The target was a PPOX class F420-dependent oxidoreductase from Actinomycetes.

Target sequence: MAPGPPGVRQRPAPHLVRPVADRGAPPADRAAQRLIRRRSYSGPVTPLLALADRRFVSLTTFRRSGAPVSTPVWVGRHGDGLVVLTPVGSGKVKRLRSDPRVELRPCGRFGAVEDGVEPLPGTAEVREAPADVVRARATIRRAYPVESRVVLGMERLVERLRGRPRTARLALHISGA

Starting minibinder: MSKKEKKELIDFIFDVLSIFFSLFFDKYPPDKLPEVLEEIRKNKMGDLEAVKYMFKHYLKAKKKLK

Co-folded model of the target and the binder:
Amino acid sequence: MAPGPPGVRQRPAPHLVRPVADRGAPPADRAAQRLIRRRSYSGPVTPLLALADRRFVSLTTFRRSGAPVSTPVWVGRHGDGLVVLTPVGSGKVKRLRSDPRVELRPCGRFGAVEDGVEPLPGTAEVREAPADVVRARATIRRAYPVESRVVLGMERLVERLRGRPRTARLALHISGA
Amino acid sequence: MSKKEKKELIDFIFDVLSIFFSLFFDKYPPDKLPEVLEEIRKNKMGDLEAVKYMFKHYLKAKKKLK
């Protein structure tokens, strides 16, 4: 994140400027829960890992033309990277199979990014193995315990009412560039 | 329910709906999501307006699914 570590350039406000631009930071008890879970990883908190403290992250993937496509996602911390749980057949998965580069920014629930926020570059690996999907699902469920169940429940209800098969999921593992 | 708890519930509802529609539009059809998000941004939609807009497009998209 462009307003990332304390040594990076800050807003014009005086020394009361927060070292990290935490606009849209999660509620305090959710932030504490995320930090506790993330601290099972014993390495340093990098700018990439700090994004797991945000409620929404804008994930940018690229078309073959190079054109960027940005969408809000939930991220969870796993090891020294981030995980995203996403449907098979999604646009982001198709793009990542062609180009694994990503850019990340904190964002609002509809993907809005604050002006002046620099993208954090990274690489996303698509992981389809059942063990990887189970771990990513557990990670996202811990970060969003009620929200994830409600979203999945709504999706399953719609699928059953429309006679559609269950949506298969896969995991994206995001590491630094 | 306290005023703080009501605000948290409202935020929860909008967060859930935004992610639900985002996951749907990222698949049905692929690449619909950027269009929807750009329209929300361009028109400076508030939370309720944005969710209503996403729901409208969700209903249109569902009619094309069998």

All structures and effects on binding were computed rather than measured.

The first mutant, Ile19→Met in the binder's first helix, was predicted to strengthen binding. Isoleucine lay against the target's Phe56, Trp74 and Val151; methionine kept those partners and also reached Val73. Its longer, more flexible side chain probably fitted this hydrophobic patch better. This mutant became the reference, the design on which further mutations were made and against which they were judged.

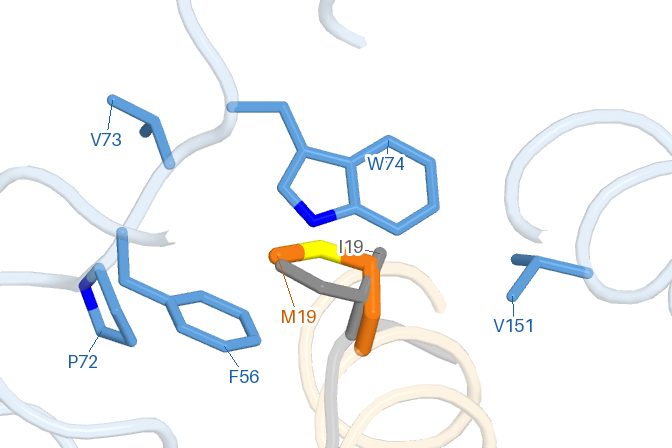
Ile19→Met, with the old side chain in gray, the new one in orange, and target Phe56, Pro72, Val73, Trp74 and Val151 in blue. Dashes in these pictures mark polar contacts in a single prediction; a bond that most other predictions lack is treated as absent in the text.

Ala50→Gly, in helix 3, was predicted to be tolerated. Removing the methyl group nearly abolished this position's contact with target Phe110, which apparently contributed little. The reference was unchanged.

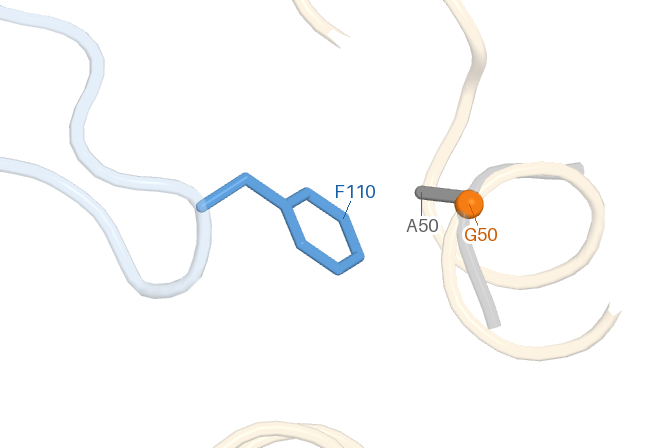
Ala50→Gly beside target Phe110.

A mutant combining Phe12→Tyr and Asp26→His in helix 1 with Asp31→Ser in helix 2 underperformed badly in silico. Tyr12 stayed against target Val146 and Glu147 and added a hydrogen bond to the latter's backbone. However, position 26 lost its salt bridge to target Lys92, position 31 lost those to Arg63 and Arg95, and the binder shifted. Removing acids from this basic surface was a plausible cause, though the mutations were not separated. None was kept.

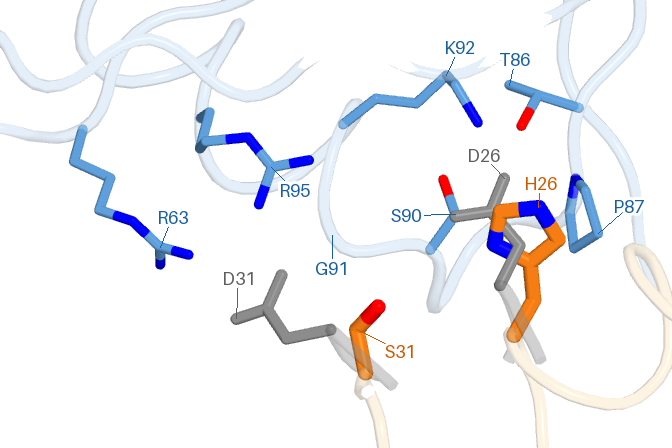
Asp26→His and Asp31→Ser near target Arg63, Pro87, Ser90, Lys92 and Arg95.

Leu23→Asp in helix 1, together with the loop mutations Lys44→Gly and Lys66→Arg, left predicted binding about the same. Position 23 exchanged contact with target Pro87 for a salt bridge to Arg169, while position 66 lost a backbone hydrogen bond with target Arg162. Neither residue at 44 engaged the target consistently. Gains and losses may have cancelled, and the reference stood.

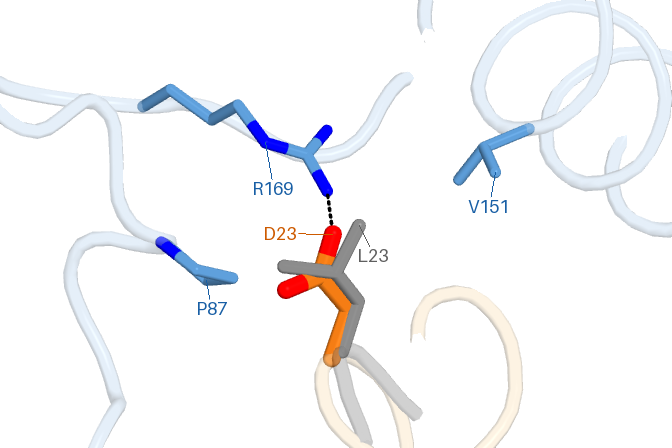
Leu23→Asp among target Pro87, Val151 and Arg169.

The charge reversal Glu8→Lys, in helix 1, was predicted to be neutral and was not retained. Neither side chain made lasting contact with the target. A backbone hydrogen bond between binder Lys62 and target Arg162 disappeared without evident cost.

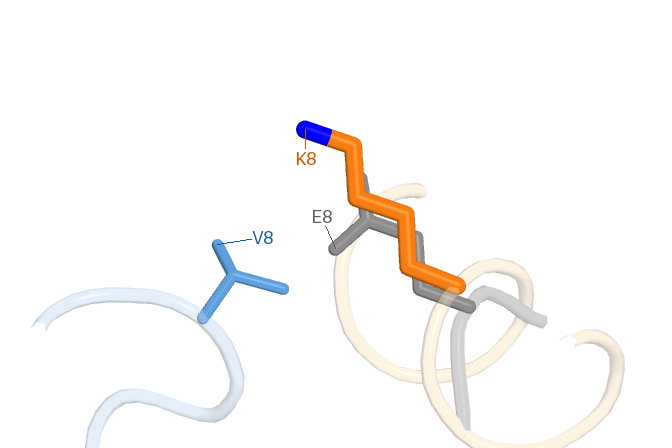
Glu8→Lys shown with target Val8.

On its own, Leu23→Asp was predicted to be tolerated, without clear benefit. The aspartate stayed against target Pro87 and paired with Arg169, and binder Asp26 gained a hydrogen bond to the backbone of target Gly91. Binder Met19, however, lost touch with target Val73. That loss, or the cost of stripping water from a carboxylate, may have offset the gains. The reference kept its leucine.

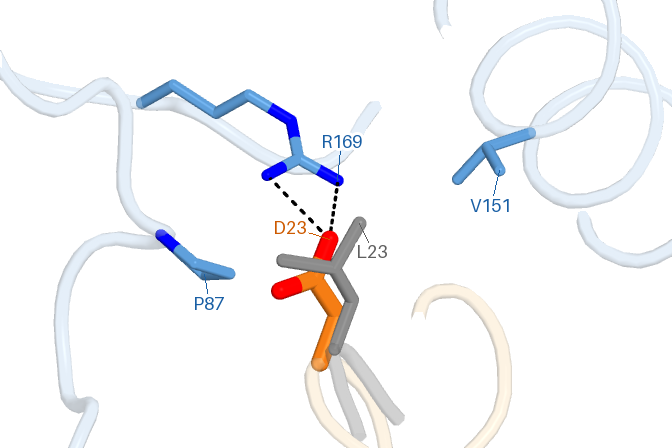
The single mutation Leu23→Asp with target Pro87, Val151 and Arg169.

Phe12→Leu, Phe14→Tyr and Ser18→Asp, all in helix 1, were together predicted to destabilize the complex severely. In the reference, Phe12 rested on target Val146 and Glu147, Phe14 on Arg109, and Ser18 on Arg109 and Phe110. The mutant could not be placed reliably, so its contacts offered no explanation, and it was discarded.

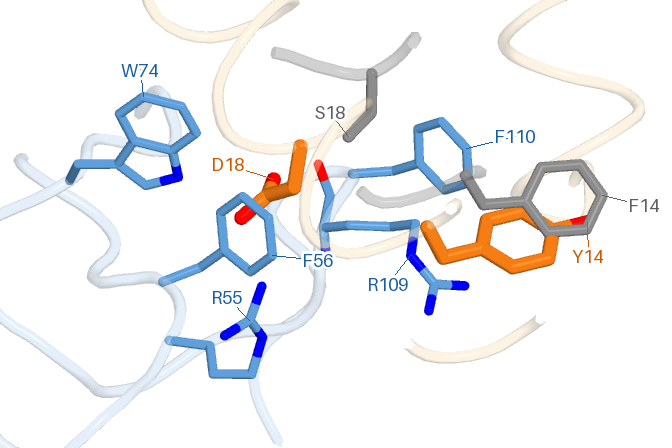
Ser18→Asp and Phe14→Tyr, laid onto the reference pose, near target Arg55, Phe56, Trp74, Arg109 and Phe110.

Combining Asp15→Trp in helix 1, Lys62→Tyr in helix 3 and Lys66→Trp at the C-terminus was predicted to be highly damaging. Asp15 had formed salt bridges with target Arg55 and Arg109 while touching Phe56, and the lysines had made backbone hydrogen bonds with Arg162. No trustworthy binding geometry emerged, and the mutant was dropped. Replacing a well-paired acid with a bulky indole was a likely culprit, but was never tested alone.

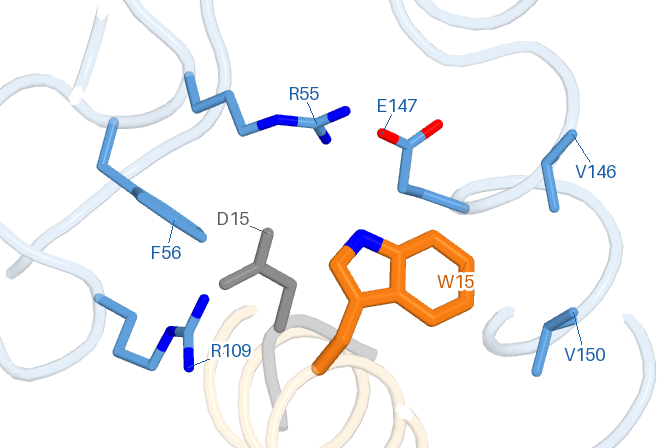
Asp15→Trp with target Arg55, Phe56, Arg109, Val146, Glu147 and Val150.

Phe14→Leu, in helix 1, performed much like the reference in silico and was not adopted. Leucine leaned on target Arg109 as phenylalanine had, suggesting that this contact did not require an aromatic ring.

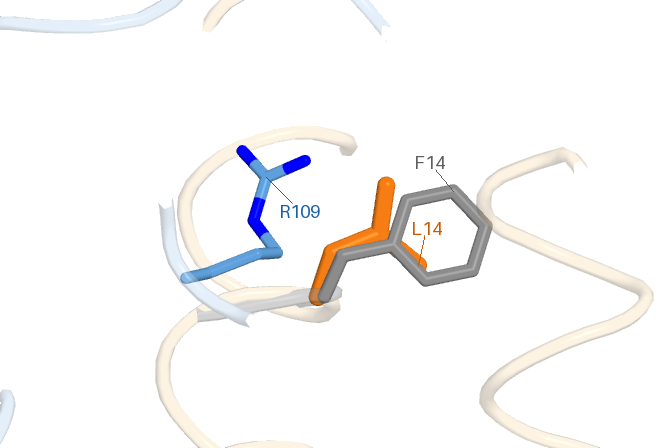
Phe14→Leu next to target Arg109.

Lys66→Arg alone made no appreciable difference to predicted binding. The terminal residue gave up its backbone hydrogen bond with target Arg162 and held a positive charge near that arginine. This end of the binder seemed to matter little, and the lysine stayed.

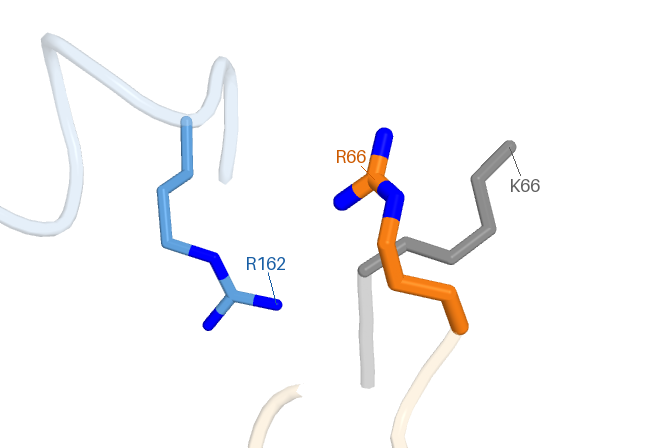
Lys66→Arg near target Arg162.

Together, the helix 1 mutations Val16→Tyr, Asp26→Trp and Lys27→Tyr were predicted to weaken binding sharply. Val16 had nestled among target Glu147, Val150 and Val151, whereas tyrosine touched only Val150. Trp26 met target Met1, Pro87 and Ser90 but could not replace the salt bridge to Lys92, while Tyr27 hydrogen-bonded to Glu159 and contacted Arg164. The binder moved, drawing its Phe12 away from target Val146 and Glu147 and its Met19 from Val73. The combined bulk may have unseated the helix, and the reference was retained.

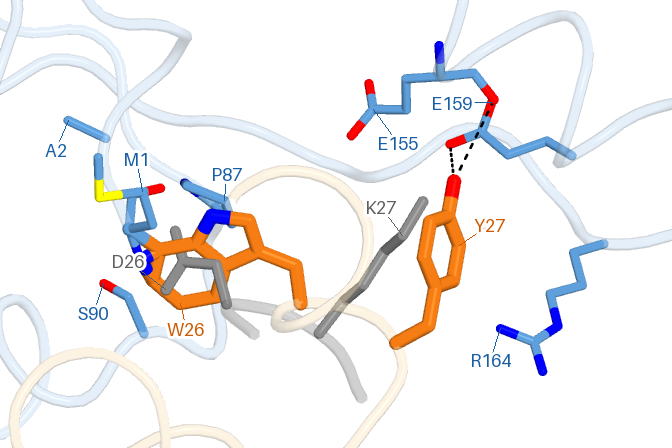
Asp26→Trp and Lys27→Tyr, with the old binder laid onto the new pose, near target Met1, Pro87, Ser90, Glu159 and Arg164.

Leu23→Asp and Ala50→Gly, joined by the loop mutation Pro29→Val, were predicted to stabilize the complex. Asp23 again touched target Pro87 and paired with Arg169, while Gly50 only grazed Phe110. Binder Asp26 settled against target Gly91 and gained hydrogen bonds to the backbone of Gly91 and Lys92, although binder Asp31 and Leu37 lost target Arg95 and Thr71, respectively. Position 29 had no persistent target contact before or after. Since the other two mutations had each been neutral alone, replacing the rigid proline may have let the neighboring residues seat better, but Pro29→Val was never isolated. All three passed into the new reference.

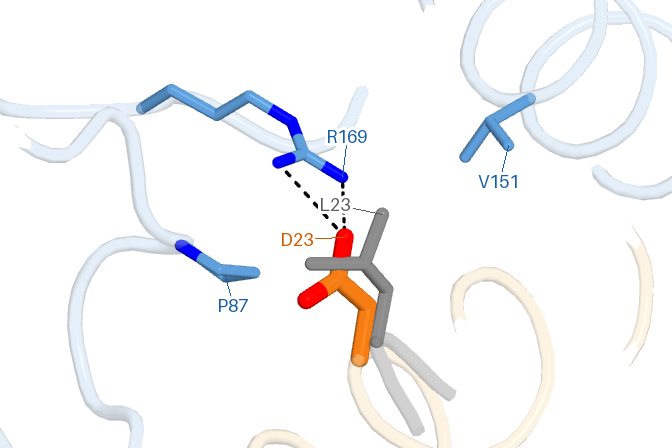
Leu23→Asp in the triple mutant, with target Pro87, Val151 and Arg169.

Leu17→Met in helix 1, with Met54→Glu and Tyr58→Leu in helix 3, greatly underperformed this reference in silico and was set aside. Positions 17 and 58 lost their glancing contacts with target Met154 and Val158. Glu54 still touched target Phe110, but a carboxylate was probably a poor substitute for methionine against that ring. Binder Ser18 also left Phe110, and Asp26 lost its hydrogen bonds to target Gly91, so the blame could not be pinned on one site.

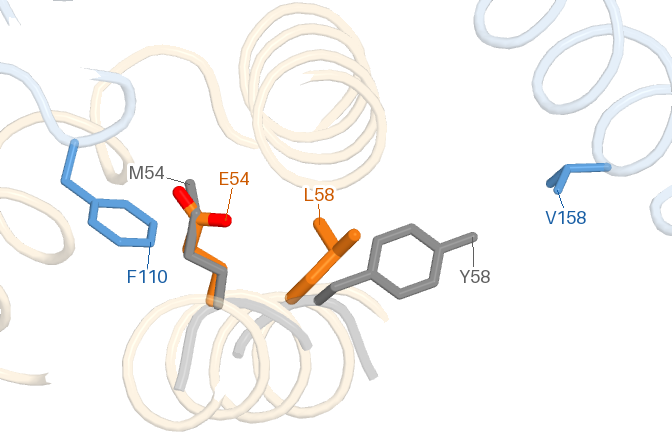
Met54→Glu and Tyr58→Leu with target Phe110 and Val158.

For Phe12→Ile, in helix 1, the prediction was essentially unchanged binding. The smaller side chain kept contact with target Glu147 but not Val146, while binder Asp11 gained a possibly compensating salt bridge to target Arg55. Phenylalanine remained in the reference.

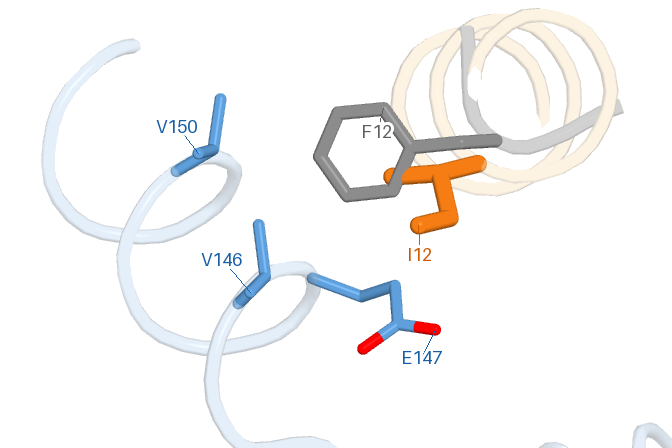
Phe12→Ile beside target Val146, Glu147 and Val150.

A mutant carrying Phe20→Pro and Lys27→His in helix 1 and Pro34→Trp in helix 2 was predicted to destabilize the complex greatly. Phe20 had covered target Met154 and Glu155, whereas proline reached only Val151. Lys27 had lain along target Pro87 and Thr167 and hydrogen-bonded to the Val88 backbone; histidine touched only Gly89. Trp34 preserved the contact with target Val69. Proline, lacking an amide hydrogen, may also have distorted the main binding helix, although its share of the damage was unresolved. These mutations were not kept.

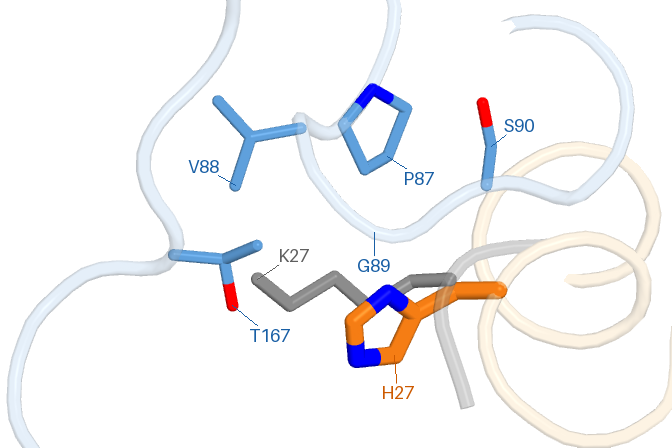
Lys27→His near target Pro87, Val88, Gly89, Ser90 and Thr167.

Leu37→Asp, in helix 2, was predicted to weaken binding. Leucine had spanned target Pro72 and Phe110, but aspartate reached only Phe110. A short, charged side chain presumably suited this nonpolar surface poorly, and gains elsewhere, including a restored salt bridge from binder Asp31 to target Arg95, did not compensate. The leucine stayed.

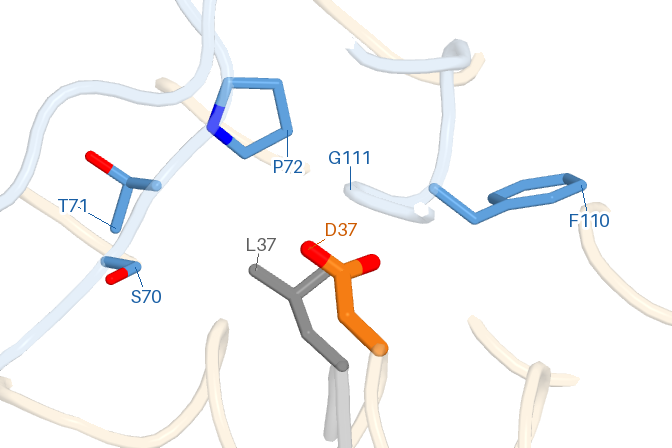
Leu37→Asp among target Ser70, Thr71, Pro72, Phe110 and Gly111.

The best design therefore carried Ile19→Met, Leu23→Asp, Pro29→Val and Ala50→Gly. It far outperformed the starting binder in silico, and its interface was modelled with confidence.

Final sequence: MSKKEKKELIDFIFDVLSMFFSDFFDKYVPDKLPEVLEEIRKNKMGDLEGVKYMFKHYLKAKKKLK

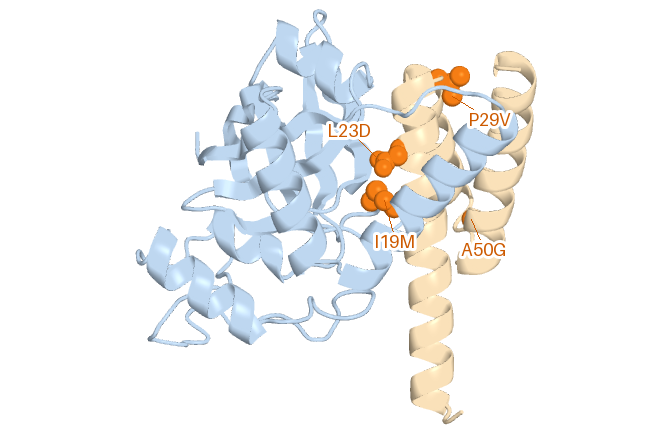
The final complex, with the target in pale blue, the binder in pale orange, and side chains that differ from the start as orange spheres.

Overall, the predictions favored an intact first helix with a hydrophobic center: Met19 against target Phe56, Val73, Trp74 and Val151, flanked by Val16 and Phe20. They also favored nonpolar side chains around target Phe110, supplied by binder Leu37, Ile40, Val51 and Met54. Around these patches, binder acids met the target's basic residues: Asp15 paired with Arg55 and Arg109, Asp11 and Asp47 with Arg109, Asp26 with Lys92 and Arg95, and Asp31 with Arg63. Binder Asp23 reached target Arg169, but accompanied a predicted gain only in combination. Binder positions 8, 12, 14, 50 and 66 tolerated the single mutations tried. The predictions argued most directly against an acid at 37 and, from combined mutants only, against acids at 18 or 54, a bulky residue at 16, proline at 20, and loss of the aspartates at 15, 26 and 31.